The target was competence protein ComFB from Gammaproteobacteria: MNFENIHNYYEKLVFERLQDEVAEKQGITDEDLLEDVACVALNRLPTRYVRYDVDTAFFMSDEERQHMEIQVAAAVDAALEYVQQNGLLHEAG

The starting antibody Fv, numbered sequentially along each chain, was: VH: DVKLVESGGGLVKLGGSLKLSCAASGFTFSVYYMSWVRQTPEKRLELVATINDDGSSAYHPDTMKGRFTISRDNAKNTLYLQMSSLKSEDTALYYCARRKLLEGLGFNYWGQGTTLTVSS VL: DVVMTQTPLSLPVSLGDPASISCRSSQSLEDSNGNASLHWYLQKPGQSPKLLIYKVSNRYSGVPDKFSGSGSGTDFTLKISRVEAEDQGVYFCSQLLGGTYTFGGGTKLEIK

A model of the two together, with the target as the first chain:
Amino acid sequence: MNFENIHNYYEKLVFERLQDEVAEKQGITDEDLLEDVACVALNRLPTRYVRYDVDTAFFMSDEERQHMEIQVAAAVDAALEYVQQNGLLHEAG
Amino acid sequence: DVKLVESGGGLVKLGGSLKLSCAASGFTFSVYYMSWVRQTPEKRLELVATINDDGSSAYHPDTMKGRFTISRDNAKNTLYLQMSSLKSEDTALYYCARRKLLEGLGFNYWGQGTTLTVSS
Amino acid sequence: DVVMTQTPLSLPVSLGDPASISCRSSQSLEDSNGNASLHWYLQKPGQSPKLLIYKVSNRYSGVPDKFSGSGSGTDFTLKISRVEAEDQGVYFCSQLLGGTYTFGGGTKLEIK
Repeated sequence: MNFENIHNYYEKLVFERLQDEVAEKQGITDEDLLEDVACVALNRLPTRYVRYDVDTAFFMSDEERQHMEIQVAAAVDAALEYVQQNGLLHEAG
Repeated sequence: DVKLVESGGGLVKLGGSLKLSCAASGFTFSVYYMSWVRQTPEKRLELVATINDDGSSAYHPDTMKGRFTISRDNAKNTLYLQMSSLKSEDTALYYCARRKLLEGLGFNYWGQGTTLTVSS
Repeated sequence: DVVMTQTPLSLPVSLGDPASISCRSSQSLEDSNGNASLHWYLQKPGQSPKLLIYKVSNRYSGVPDKFSGSGSGTDFTLKISRVEAEDQGVYFCSQLLGGTYTFGGGTKLEIK
């Protein structure tokens, strides 16, 4: 059995937003911070497990796509504010 | 800076094979879906293939299925396109492009392209 | 398959004038909520394409506000409020519907 092909699609969206909107556009490149933000954001999002990521991306309705995009933006933005205000998760006492 | 550099193009005979490469730098390559897009001599753009972030899933339009295989090596930050059974209509400028899942699968960065010419 | 038709194929424009480029699909690109994955790219002479507008009307980062996108259903428009020499090139629309990603045939904008 190979479960390595099973992915949470929200992870793909969160990681892309972090790279595009946080790292590239805002210049925030501290890996520990970005990983903490990812964790906070993902724990605030539902799950969407898939086996065929590219098919999912291409065949997903624009309605579902827009809904997921709104959720990811809100979760990542809130997570960034939270981590910046409260410090890194492993360093927060 | 995001940078995508294609290579491996050239002159190939009908029915031949060729492997294109795209070297990526300036971003976390392993996070992004990637595509090959070609531009014909008539300047028309066509999607050739898309691959997910870890290389476990790929899409090829029906016209490309069986002849073209997209792959990636995240340890080398490199995207590949293996082409076989080449036809005259495969003559084109081949671009490596970074995809945006969050923006309706748009292409936010493109390389400069590598040219494939298929001769009779 | 979804066919994308761009008009005009060639668009000569006087410097400083507005420009309008049309992209029409053979079937509706909108879902029940009005969302559509319709994008616009500009390919300047000697360059690769660059993303201008995504999902009908959203300007990509760094794109000047003289570019605007609009439309619904099968009819979509890219407007340039004031054309400059640097806006010359070929404009492409693209669409994603039901797993099919295709481009329009392009519109060449030139200063006359």

Every structure and every effect on binding described here was computed by a predictive model, not measured.

The first step changed T to W at position 50 of VH and L to Q at position 96 of VL. Both original residues lay against target F58, and the threonine also touched target V54. The variant scored far below the starting design, which remained the running best. It could not be placed reliably on the target. Tryptophan may have crowded this hydrophobic patch, or glutamine may have been too polar for it.

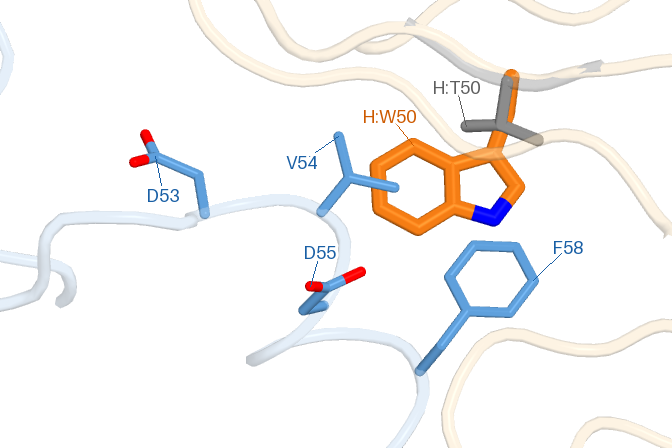
T to W at VH position 50, overlaid on the earlier pose, with the old side chain gray, the new one orange and target D53, V54, D55 and F58 blue. Only one of the repeated predictions is pictured each time, with dashes for its possible hydrogen bonds; the text goes by what most predictions agree on, which may be fewer bonds.

The next step combined L to I at VH position 101 with N to Y at VL position 35. The leucine had touched target L13 and hydrogen-bonded through its backbone to target E16, while the asparagine rested against target D62 and Q66. The pair was predicted to weaken binding greatly. No dependable complex emerged to show whether isoleucine's branching or tyrosine's bulk was responsible.

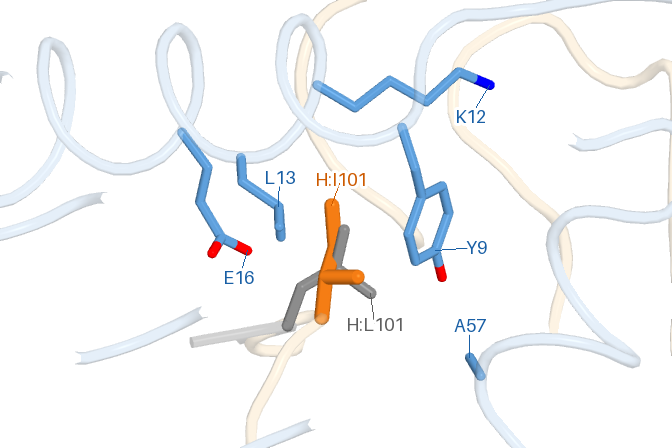
L to I at VH position 101, near target K12, L13 and E16.

Step three introduced N to A at VH position 108, which only grazed target D20, and S to Y at VL position 37, where backbone and side chain both hydrogen-bonded to target D62. It scored far below the running best. The alanine made no consistent contact. The tyrosine lay against target D62 and R65 and hydrogen-bonded to target E69 and the Q66 backbone. These additions probably failed to repay the lost bonds to D62, although the alanine may also have contributed.

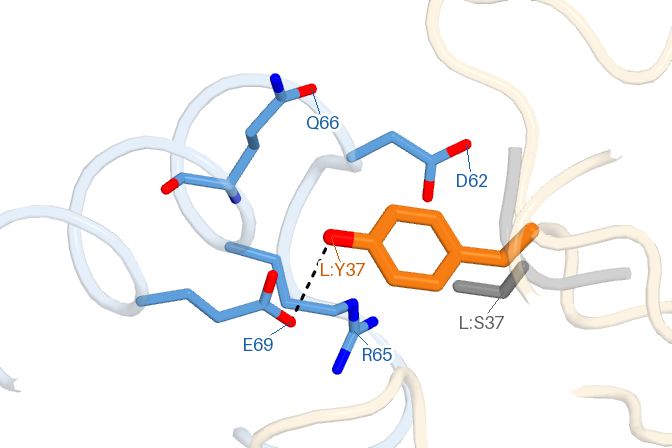
S to Y at VL position 37, with target D62, R65, Q66 and E69.

In VL, step four made N to D at position 35 and A to S at position 36. The asparagine had contacted target D62 and Q66, and the alanine had brushed D62. Much weaker binding was predicted, with no trustworthy pose. A new carboxylate beside target D62 and E63 would plausibly have been repelled.

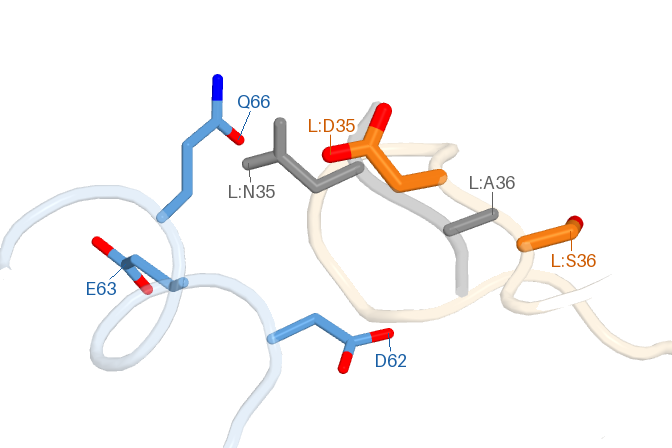
N to D at VL position 35 and A to S at VL position 36, with target D62, E63 and Q66.

Step five paired L to I at VH position 105 with L to N at VL position 96. Both leucines had pressed against target F58, and the VH leucine also met target A57. The result fell far below the running best, and its binding geometry was uncertain. As in the first step, a polar amide had replaced VL L96, suggesting that F58 needed a hydrophobic neighbor there, though neither step isolated that change.

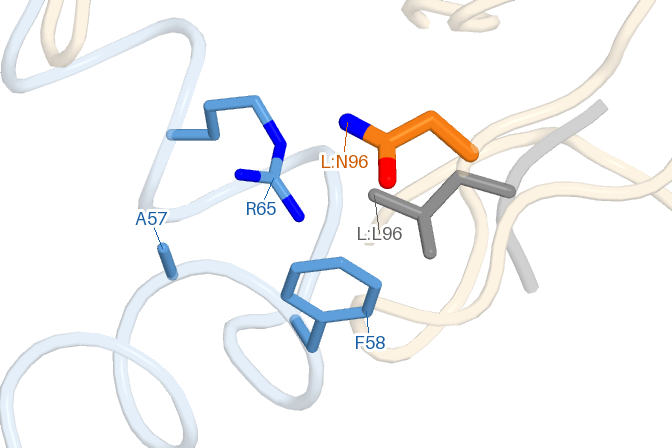
L to N at VL position 96, overlaid on the earlier pose beside target A57, F58 and R65.

Next came T to R at position 50 and Y to I at position 59, both in VH. The threonine had contacted target V54 and F58, and the tyrosine also lay against F58. This was predicted to weaken binding sharply, and the model settled on no clear arrangement. A long, charged residue in a small hydrophobic space was one possible cause, and the loss of an aromatic ring was another.

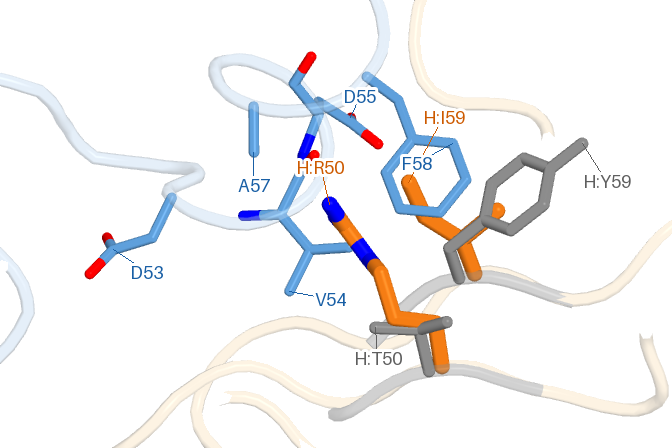
T to R at VH position 50 and Y to I at VH position 59, overlaid on the earlier pose near target V54 and F58.

Step seven made K to S at VH position 100 and G to E at VL position 98. The lysine had formed salt bridges with target E16 and D20, while the glycine skimmed target F58 and F59. This variant scored above the starting design and became the running best, so both mutations were carried forward. The serine hydrogen-bonded to E16, the glutamate stayed at the fringe, and VH L102 lost contact with target E69. A short polar residue may have fitted more easily than a flexible lysine, whose charge is costly to strip of water, but neither mutation could be credited alone.

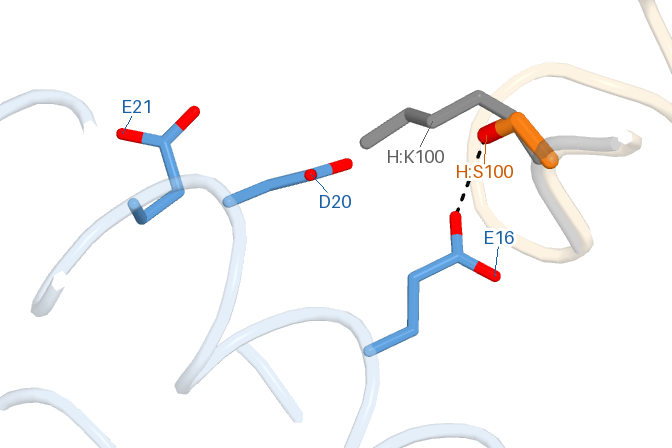
K to S at VH position 100, with target E16, D20 and E21.

Step eight changed D to Y at position 53 and S to I at position 57 of VH. The aspartate had formed a salt bridge with target K12, despite sitting near the target's own D53, and the serine had touched target V54. The design scored far below the running best and gave no reliable pose. Losing the salt bridge, or adding bulk at either position, could have explained this.

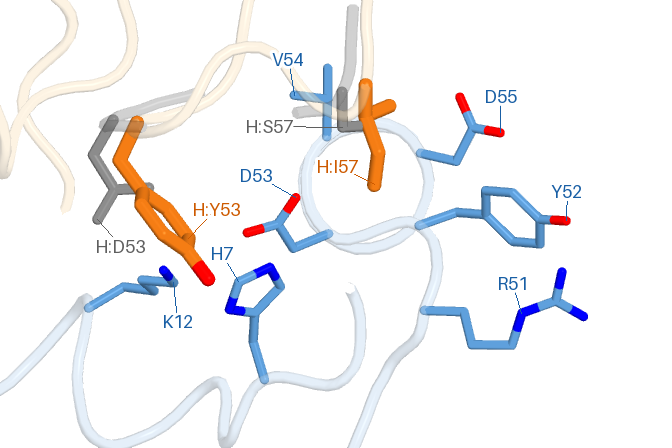
D to Y at VH position 53 and S to I at VH position 57, overlaid on the earlier pose near target K12, D53 and V54.

A single mutation followed, E to P at VL position 98, where the glutamate had only slight contact with target F58 and F59. It was predicted to weaken binding greatly, leaving the complex poorly defined. Since both glycine and glutamate had been accommodated, proline's rigid backbone was the likely problem. It may have displaced neighboring VL G99, whose backbone hydrogen-bonded to that of target F58.

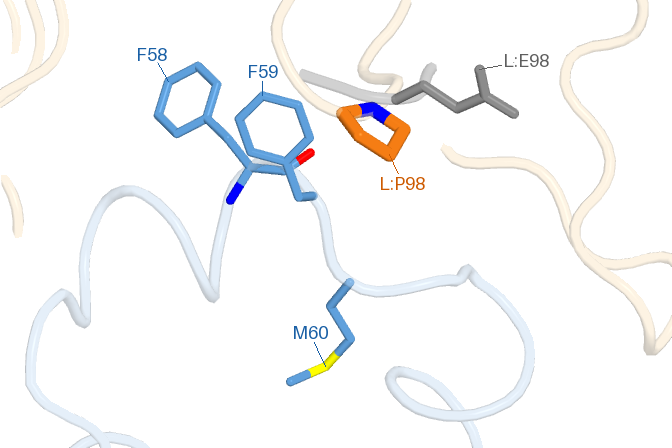
E to P at VL position 98, overlaid on the earlier pose beside target F58, F59 and M60.

In VH, step ten combined R to I at position 99 with L to G at position 105. The arginine had scarcely reached target E16 and F58, whereas the leucine sat against target A57 and F58. The pair scored far below the running best, with no convincing placement. Glycine removed a hydrophobic side chain and may have loosened the loop, but the isoleucine's share was unknown.

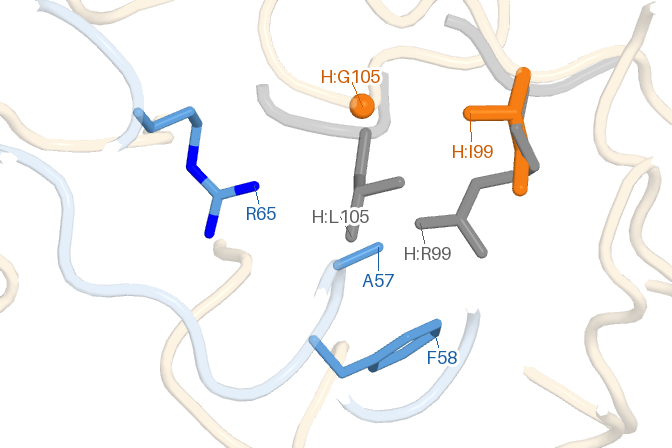
R to I at VH position 99 and L to G at VH position 105, overlaid on the earlier pose near target A57, F58 and R65.

Step eleven made D to E at position 54 and L to I at position 101 of VH. The aspartate had grazed target H7. The leucine had contacted target K12 and L13, with a backbone hydrogen bond to target E16. Predicted binding weakened markedly. Yet isoleucine kept those contacts, and glutamate gained a hydrogen bond to H7 and a salt bridge with K12. The glutamate also lay near target D53, and VL D31 near target E63, so repulsion may have mattered. Both variants with VH I101 had fared badly, but the contacts did not explain so large a drop.

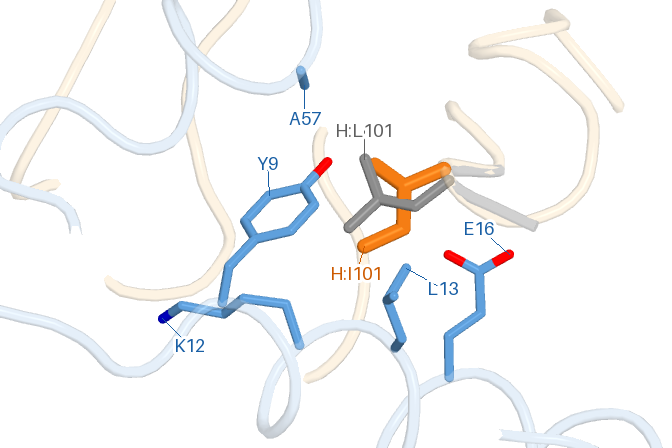
L to I at VH position 101, with target Y9, K12, L13 and E16.

Step twelve changed only L to H at VH position 102. This leucine had nestled against target L13, E16 and R17 and hydrogen-bonded to E16 through its backbone. The variant scored far below the running best and could not be positioned with confidence. A flat, polar ring was probably a poor substitute for an aliphatic side chain against this helix.

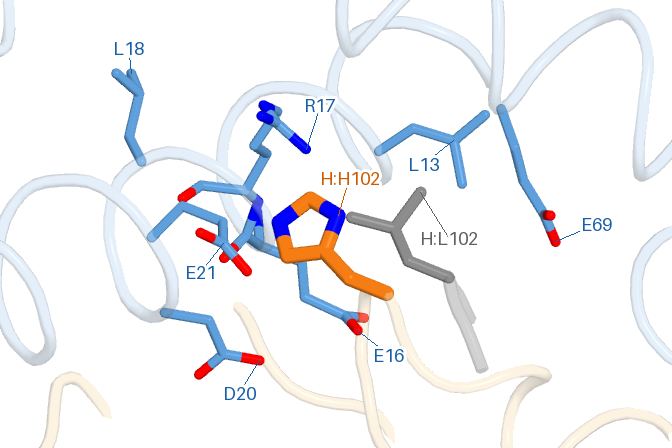
L to H at VH position 102, overlaid on the earlier pose near target L13, E16 and R17.

Then came S to G at VL position 37, whose hydroxyl had hydrogen-bonded to target D62. This was predicted to weaken binding, though less severely than the preceding mutation. Glycine bonded to D62 through its backbone, and VL N35 gained a hydrogen bond to target Q66. Together with the earlier tyrosine variant, this suggested that D62 was best served by a hydroxyl on a short side chain.

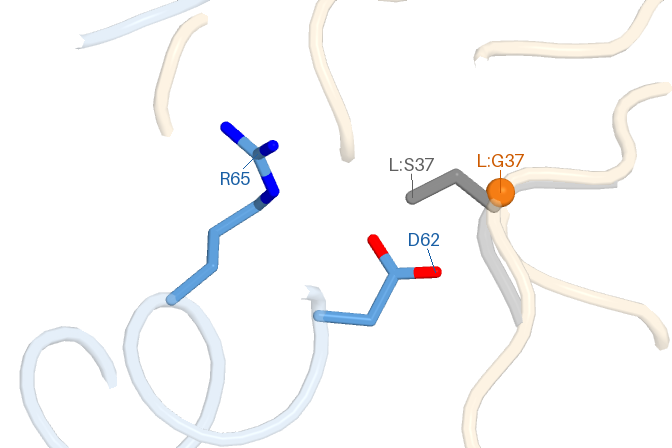
S to G at VL position 37, with target D62 and R65.

Step fourteen made L to D at VH position 102, again replacing the leucine that lay against target L13, E16 and R17. It scored far below the running best, without a credible pose. Like histidine, aspartate probably sacrificed hydrophobic packing, and it would also have brought negative charge close to target E16 and D20.

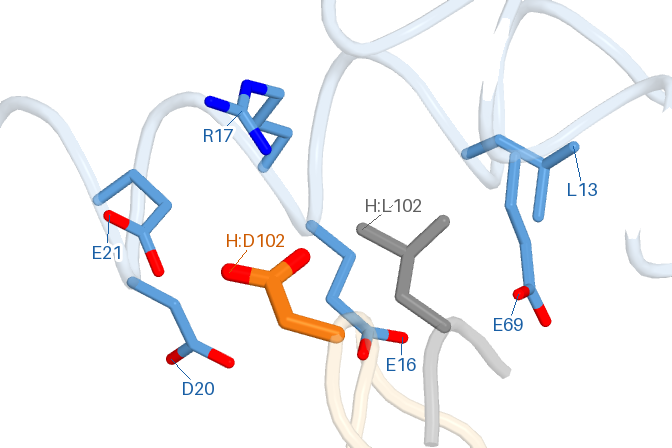
L to D at VH position 102, overlaid on the earlier pose near target L13, E16, R17 and D20.

Step fifteen changed R to F at VH position 99, where the arginine made only glancing contact with target E16 and F58. The mutation was predicted to strengthen binding and joined the running best. The new ring packed against F58, as VL Y101 now did too. VH L105 shifted from F58 to target R65, and VL N35 stopped packing against target Q66. An aromatic residue probably suited this hydrophobic neighborhood better than a charged one. The earlier isoleucine had been no clean comparison, because that variant also lacked VH L105.

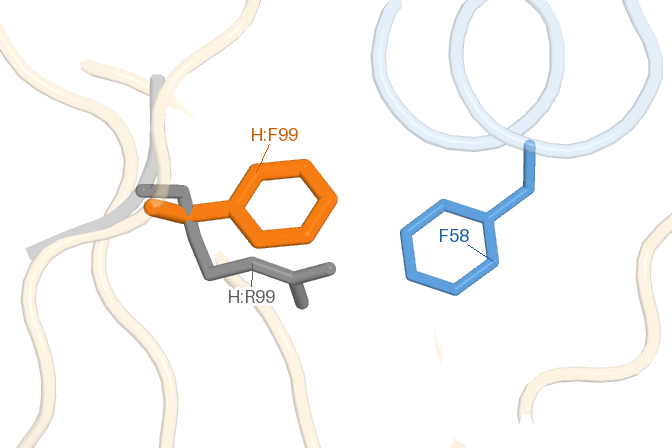
R to F at VH position 99, with target F58.

In VL, step sixteen paired A to K at position 36 with K to R at position 55. The alanine had brushed target D62, and the lysine had formed a salt bridge with target E69. The variant scored about level with the running best and was not kept. Arginine preserved the salt bridge and reached target Q66, while the new lysine hardly engaged D62. VH L102 regained contact with E69, but VL D31 lost its contacts with target E63, so gains and losses may have cancelled.

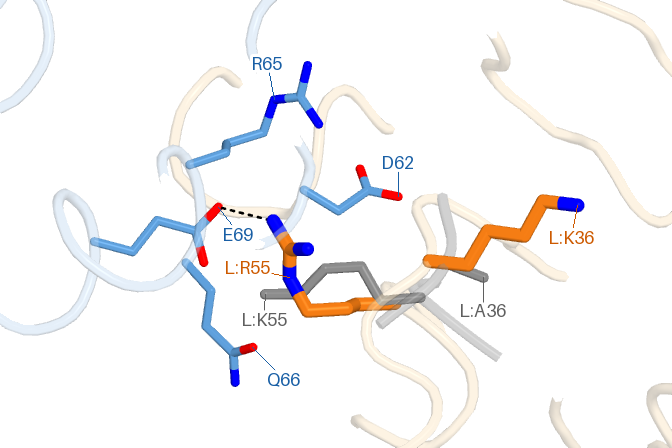
A to K at VL position 36 and K to R at VL position 55, with target D62, Q66 and E69.

Step seventeen made Y to K at position 32 and Y to F at position 33 of VH. The first tyrosine had touched target E16 and Q19 and hydrogen-bonded to target D20. The second had lain against target K12, D53 and V54, hydrogen-bonding to that aspartate. The pair scored above the running best, and both mutations were kept. Lysine formed salt bridges with E16 and D20, and phenylalanine retained the packing without the hydrogen bond. Elsewhere, VH R98 regained a salt bridge with target E24, while VH F99 no longer packed against target F58. Better charge pairing was a plausible reason for the gain, although the mutations were not tried separately.

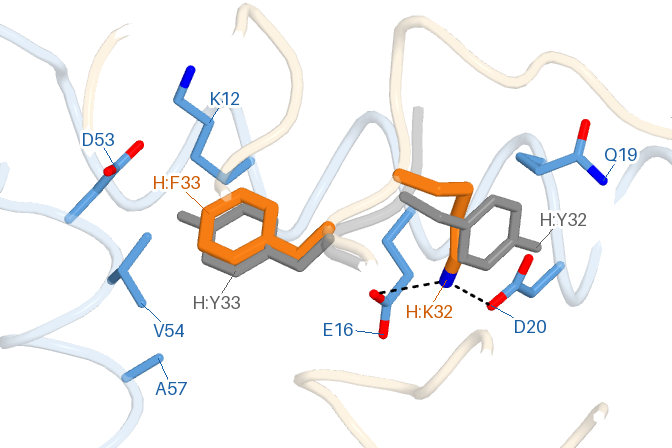
Y to K at VH position 32 and Y to F at VH position 33, with target K12, E16, D20, D53 and V54.

That design was the best overall, scoring far above the start with a confidently predicted interface. It carried VH K32, F33, F99 and S100, together with VL E98.

Its sequence was: VH: DVKLVESGGGLVKLGGSLKLSCAASGFTFSVKFMSWVRQTPEKRLELVATINDDGSSAYHPDTMKGRFTISRDNAKNTLYLQMSSLKSEDTALYYCARFSLLEGLGFNYWGQGTTLTVSS VL: DVVMTQTPLSLPVSLGDPASISCRSSQSLEDSNGNASLHWYLQKPGQSPKLLIYKVSNRYSGVPDKFSGSGSGTDFTLKISRVEAEDQGVYFCSQLLEGTYTFGGGTKLEIK

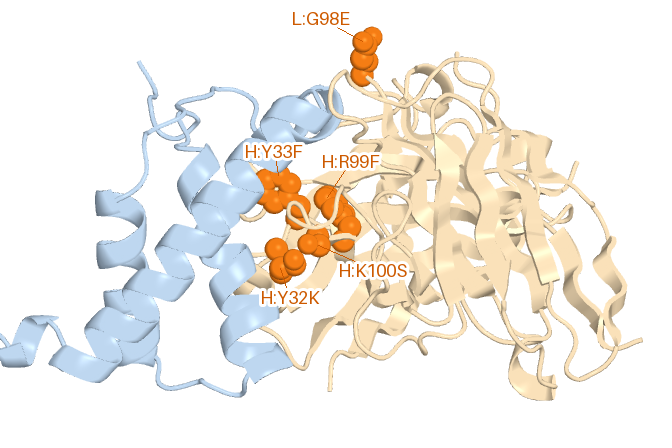
The whole final complex, with the target pale blue, the binder pale orange and side chains that differ from the start as orange spheres.

Taken together, the predictions favored hydrophobic cover for target V54, A57 and F58, supplied by VH F33, L47, T50, Y59 and L105 and by VL L96 and Y101. Phenylalanine at VH position 99 gave the only gain traceable to one mutation, although its direct packing did not persist. Along the target helix bearing E16, D20 and E24, they favored positive charge at VH positions 32 and 98, a small polar residue at 100, and leucines at 101 and 102, whose backbones bonded to E16 while their side chains covered target L13. VH D53 and VL K55 offered opposite charges to target K12 and E69, respectively, and target D62 was best matched by serine at VL position 37.

The predictions most clearly disfavored histidine or aspartate at VH position 102, proline at VL position 98 and glycine at VL position 37. With less certainty, because the mutations came in pairs, they also argued against large residues at VH position 50, isoleucine at VH position 101, polar amides at VL position 96 and extra negative charge beside target D62.